# Fitting a nanobody to ribonuclease VapC

A glutamate on a helix marked this site on ribonuclease VapC from Verrucomicrobiota. Two loops of the starting nanobody, CDR1 and CDR3, converged on it and formed hydrogen bonds.

Target sequence: MIGCLLDTGPLVTLLDRAEPEHASVSNFLSHFQGYRLLTTGAVITEAFHFLSDVREGPERLVSFLAESATEVYDAFGPAALSTAARLMAKYADRPMDFADATLVWLAEQTGTDRVLTLDRRGFRAYRFGRSRRFHLVLDA

Starting nanobody: QVQLQESGGGLVQAGGSLRLSCAASGNIPYIFFMGWYRQAPGKEREFVAAISYDGITNYADSVKGRFTISRDNAKNTVYLQMNSLKPEDTAVYYCASIAGAYWGQGTQVTVSS

The two are predicted to dock like this:
Amino acid sequence: MIGCLLDTGPLVTLLDRAEPEHASVSNFLSHFQGYRLLTTGAVITEAFHFLSDVREGPERLVSFLAESATEVYDAFGPAALSTAARLMAKYADRPMDFADATLVWLAEQTGTDRVLTLDRRGFRAYRFGRSRRFHLVLDA
Amino acid sequence: QVQLQESGGGLVQAGGSLRLSCAASGNIPYIFFMGWYRQAPGKEREFVAAISYDGITNYADSVKGRFTISRDNAKNTVYLQMNSLKPEDTAVYYCASIAGAYWGQGTQVTVSS
């Protein structure tokens, strides 16, 4: 199975049918197989926040994580926090938010270069490791 | 952990119908997304249909108009109504959770001429 980082945007979009891109993200995920999904506690925290106003939003998130077997990495340790702060400073002109920074940290920890994101401008610019680029799986 | 169990496969003549079921169980309140896939001998597994908790459906072009996916959220069960069956529909049919994280054991569908 190929690793793929899971960002907040597609996650919230899938779980909230009122999102403009809900149908397109749902259709993409209908054909999405052979991937191992990875994310961070920061992304999950952000997703809970955005889903707080969605009918059964928190329960949908928990069910999705279990159903997809998404691996959630603790990005709140001192090394991850220091890396996130450095990345947010490096990409301050975007800007990079903390959840995105933790996904870039996770890319470095796992060598995963695939990302499921709707933040195309951010992730096209971000680099990890020795200047590696992300592959944005939603870009056909 | 999620467990998926298919049922409803069998032998049917061309032009006939079958209804497949996929019951999901585990330590979660419900299954958000379930899909059907099929694999004929010597071929790669292919997407058939999928349905979300909110009822958003997607179909492979080869089955549109003939197959209907539906769900019963109270039973955590997804159904595939297969009408106007053709010999080309002969395959093992699998249900799967999102991203292919969990798969059922498969149910054989055989469509005779």

That glutamate, target E67, lay near the hydrophobic L14, L15 and F64, with the charged E59 and R60 further back along its helix. All structures here, and every verdict on whether binding rose, fell or held, came from computation rather than experiment. Residues are numbered sequentially along each chain, not by an antibody scheme, and each mutant was built from and compared with the best design so far.

## I31→H + F32→N

This mutant was predicted to bind far more weakly, and could not be placed reliably on the target. Binder F32 had rested against target L14, L15 and R60, while I31 only grazed target E67. A polar asparagine may have suited that greasy patch poorly.

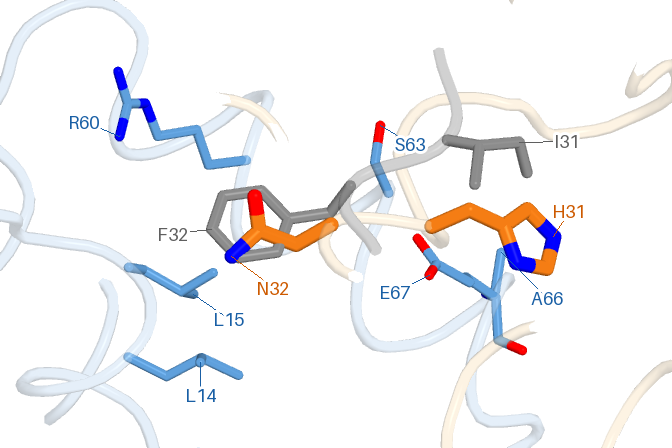
I31→H + F32→N overlaid on the earlier pose, with old side chains gray, new ones orange and target residues, including L14, L15 and E67, blue. These views use one predicted model apiece and draw its polar contacts as dashes; the text follows the consensus of the predictions, so the two can differ.

## P29→R + F32→V

P29→R + F32→V was expected to enhance affinity and was carried forward. Where proline had hardly reached target S63, arginine formed a salt bridge with target E59. The smaller valine traded the phenylalanine's partners for target S63, F64 and E67, keeping the backbone hydrogen bond to E67. Either mutation could have driven the gain.

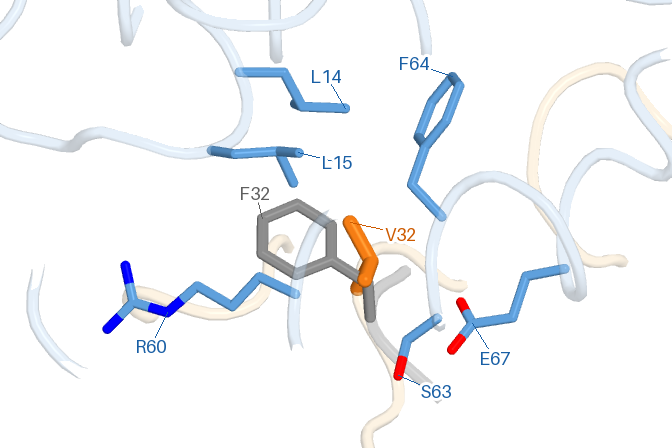
F32→V among target L14, L15, F64 and E67.

## V32→Y + I98→H

By the score, this pair was far inferior. Tyrosine reached target L14 and L15, and histidine hydrogen-bonded to the backbone of target L29, but binder R29 lost its salt bridge. Burying polar groups among hydrophobic residues may have cost more than the new bonds repaid.

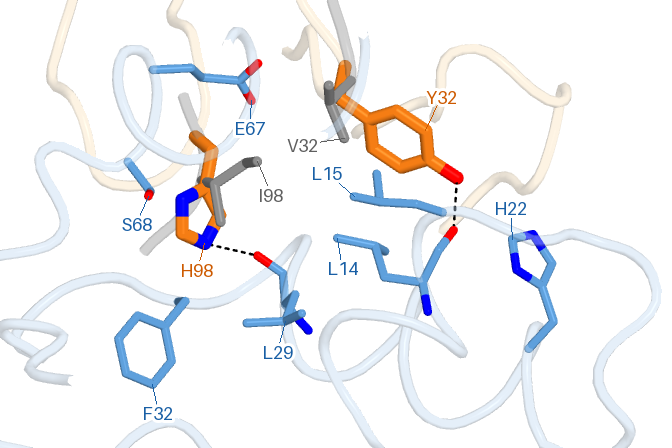
V32→Y + I98→H with target L14, L15, L29 and E67.

## N58→K + Y102→L

These mutations were predicted to diminish binding sharply. Lysine stayed against target N27 but lacked the asparagine's hydrogen bond to target S30. Leucine kept the tyrosine's contact with target E67 but not A69. Both losses plausibly mattered.

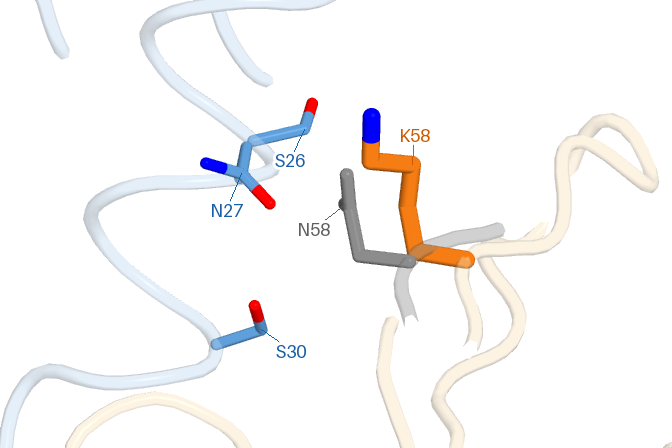
N58→K beside target S26, N27 and S30.

## F33→L + Y102→R

Predicted binding was essentially unchanged, and neither mutation was kept. Leucine held on to target L29, let go of S30 and gained a backbone hydrogen bond to E67. Arginine exchanged the tyrosine's packing for a hydrogen bond to the backbone of target A66, perhaps an even trade.

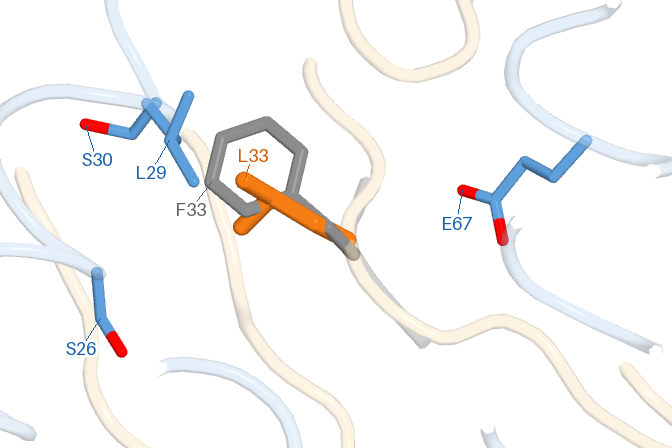
F33→L near target L29, S30 and E67.

## I98→G + A101→G

The double glycine mutant was expected to reduce affinity greatly. Binder I98 had leaned on target F64 and S68, and A101 on S68, whereas the glycines merely brushed E67. Removing side chains probably left a gap and loosened CDR3.

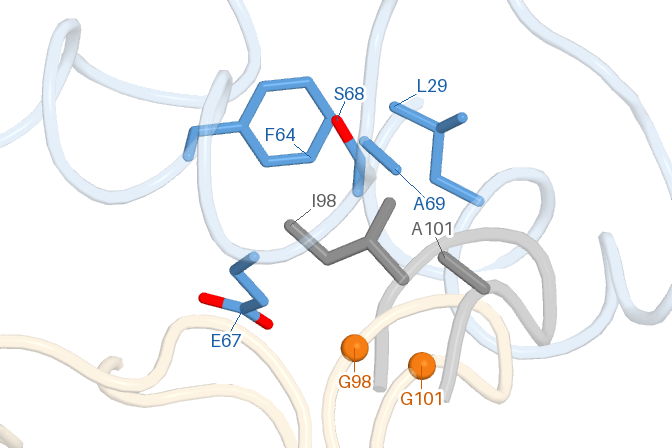
I98→G + A101→G facing target F64, E67 and S68.

## Y30→I + F33→L

This mutant was predicted to bind more tightly and became the best design so far. Tyrosine had lain against target E59; isoleucine settled on R60 and S63, and binder D54 regained a salt bridge with target R60. Leucine preserved the contacts with target L29 and S30. F33→L had already appeared in a neutral pair, which hinted, without proving, that position 30 mattered more.

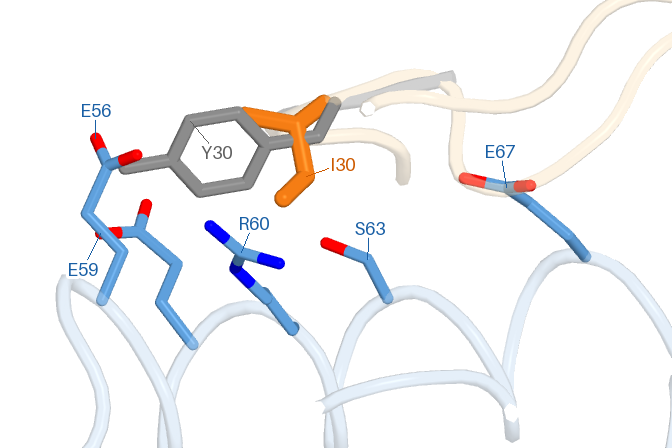
Y30→I alongside target E59, R60 and S63.

## V32→M + I98→L

The score hardly moved with V32→M + I98→L, so the best design so far stood. Methionine touched target L15 and R60, giving up valine's packing against L14, S63, F64 and E67. Leucine met the same target residues as isoleucine, as befits a conservative swap.

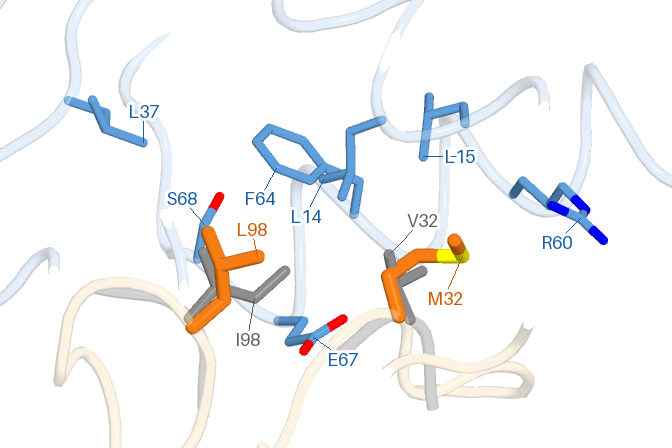
V32→M + I98→L with target L15, R60, F64 and S68.

## V32→F + A99→L

Weaker binding was predicted for this pair. Phenylalanine reached target R60 but dropped valine's packing against L14, S63 and E67. Leucine added target L37 and S68, while binder S97 lost its hold on target E67. The extra bulk may have nudged CDR3 out of place.

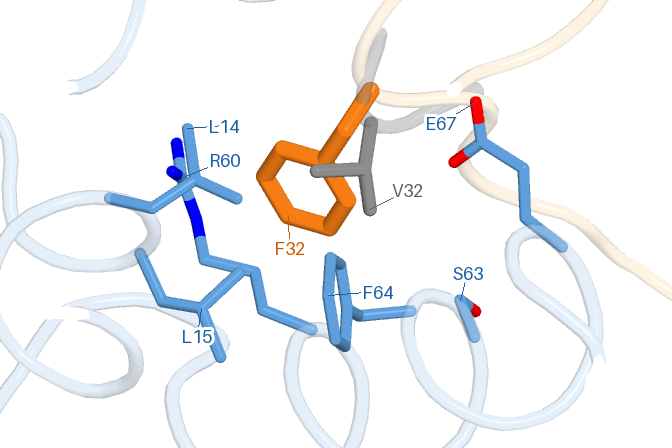
V32→F amid target L15, R60 and F64.

## V32→G + L33→W

This combination scored as far inferior, with no trustworthy docked structure. Valine had nestled among target L14, L15 and F64, and leucine against L29 and S30. Emptying one spot while crowding the next was a possible cause, though no new contacts could confirm it.

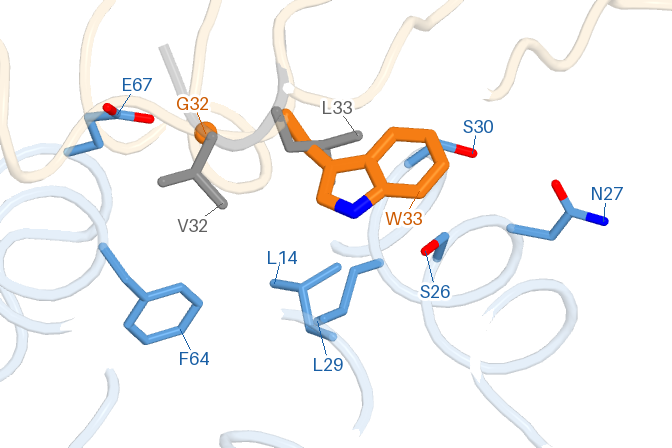
V32→G + L33→W superimposed on the earlier pose, near target L14, L29, S30 and F64.

## Y53→L + I98→L

Y53→L + I98→L was predicted to boost binding, and both mutations were kept. Binder L53 still lay against target R60, without the tyrosine's hydrogen bond to E56, and its neighbor D54 gained a hydrogen bond to target H22. Binder L98 retained target F64 and S68 but not E67. A smaller residue at 53 may have let CDR2 settle more comfortably.

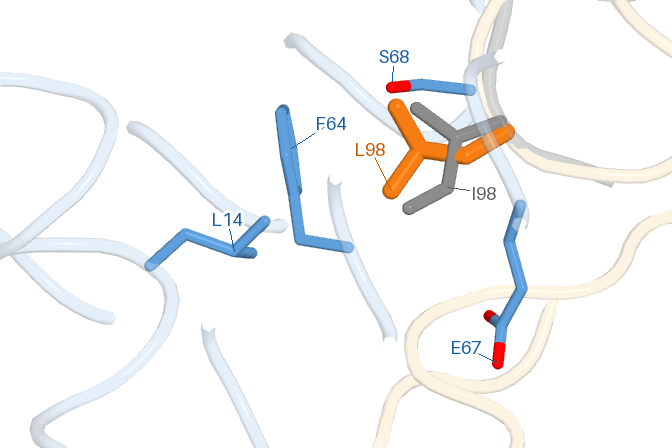
I98→L next to target F64, E67 and S68.

## I30→Y + A99→L

A large drop in affinity was expected here. Isoleucine had simply touched target E59, whereas tyrosine hydrogen-bonded to E56 and E59. Leucine reached target L37 and S68 but lost the alanine's backbone-to-backbone hydrogen bond with target F32. That close approach may have been worth more than the added contacts.

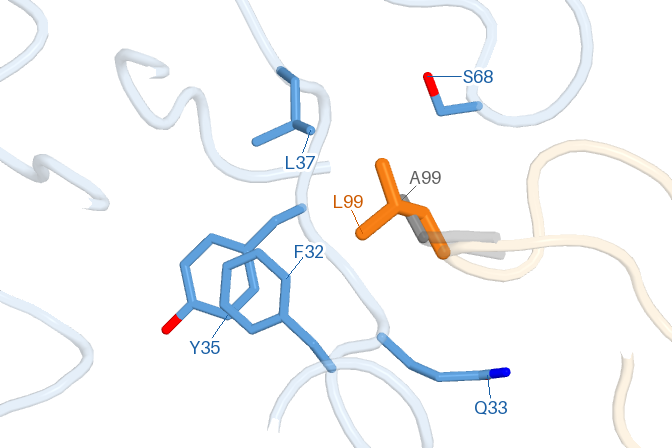
A99→L with target F32, L37 and S68.

## L33→K + A99→M

This mutant was predicted to bind much more weakly. Lysine swapped leucine's contact with target L29 for hydrogen bonds to S26 and S30, bringing a charge near hydrophobic surface. Methionine spread across target L29, L37 and S68 but forfeited the backbone bond to target F32. Either could have been costly.

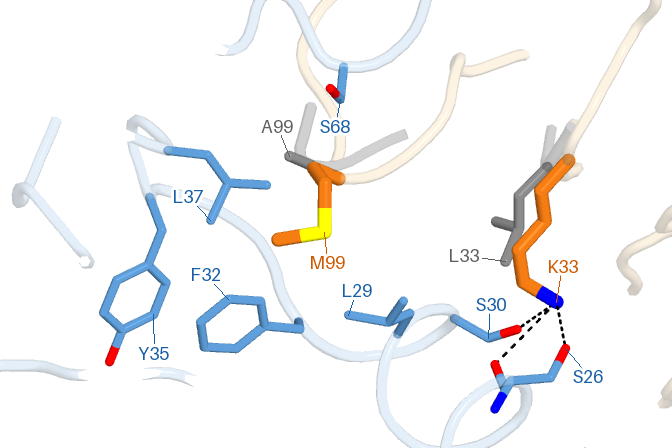
L33→K + A99→M among target S26, S30, F32 and L37.

## L53→Y + A99→F

By the score, L53→Y + A99→F was greatly inferior. Tyrosine recovered its hydrogen bond to target E56, while binder D54 lost target H22. Phenylalanine pressed against target L29, L37 and F64 without alanine's backbone bond, suggesting that its ring held the loop away.

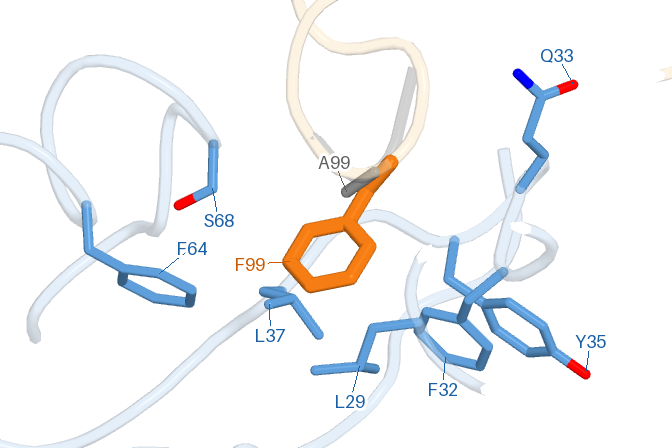
A99→F surrounded by target L29, F32, L37 and F64.

## I30→Y + L33→A

These mutations were expected to reduce affinity steeply. Tyrosine extended from target E59 to R60 and S63, but alanine fell short of L29 and S30, offering only a backbone bond to E67. Lost hydrophobic packing, the returning ring or both may have been responsible.

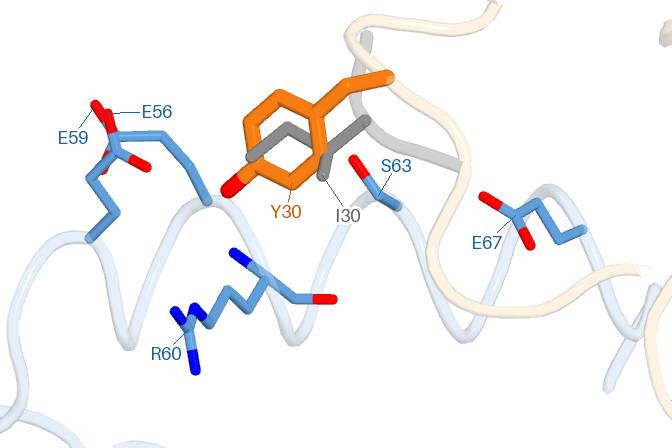
I30→Y beside target E59, R60 and S63.

## I31→K + G100→H

Binding was predicted to diminish drastically, and no dependable complex emerged. Binder I31 had only skimmed target E67, and G100 target M1, F32 and Q33, so contacts did not explain the result. These residues may instead have supported the shapes of their loops.

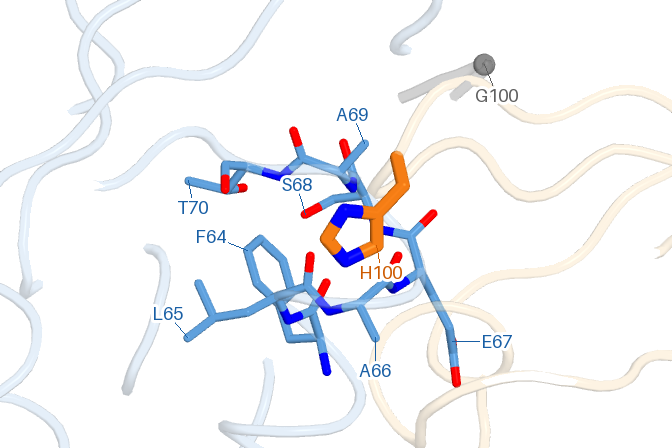
G100→H laid over the earlier pose, with target F64, E67 and S68.

## L98→G + A99→L

This pair was inferior by the score. Glycine surrendered the packing against target F64 and S68. The new leucine reached target L29, L37 and S68 but lost the backbone bond to target F32. Shifting the bulk along by one position apparently could not replace the original fit.

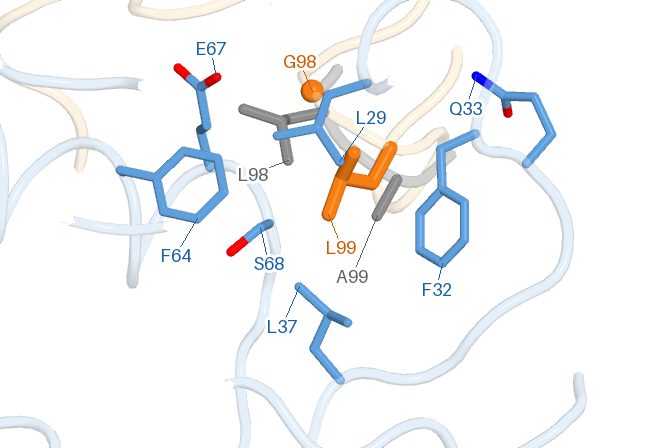
L98→G + A99→L opposite target F32, L37, F64 and S68.

## The final design and what the target wants

The best design overall carried P29→R + Y30→I + F32→V + F33→L + Y53→L + I98→L. It was predicted to bind far more tightly than the starting nanobody, with a confidently modelled interface.

Final sequence: QVQLQESGGGLVQAGGSLRLSCAASGNIRIIVLMGWYRQAPGKEREFVAAISLDGITNYADSVKGRFTISRDNAKNTVYLQMNSLKPEDTAVYYCASLAGAYWGQGTQVTVSS

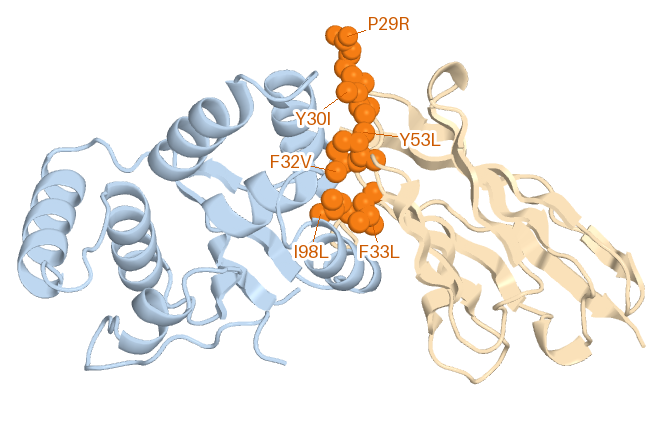
The final complex, with the target pale blue, the binder pale orange and the mutated side chains as orange spheres.

Because mutations came in pairs, lessons about single positions remain inferences. The predictions favored medium-sized aliphatic side chains at the binder's center: valine at 32 against target L14, L15 and F64, leucine at 33 against L29 and S30, and leucine or isoleucine at 98 against F64 and S68. Hydrogen bonds from binder V32 and S97 to target E67 accompanied that packing.

Around the rim, they favored binder R29 paired with target E59, isoleucine at 30 and leucine at 53. Binder D54 stayed in place facing target R60 and H22, as did N58 facing N27 and S30, and Y102 facing E67 and A69. Position 99 did best as alanine, its backbone bonded to target F32.

They argued against bulk at 99, glycine at 98, polar or tiny residues in the hydrophobic center, and disturbing binder I31 or G100. On this surface, a snug fit appeared to matter more than extra contacts.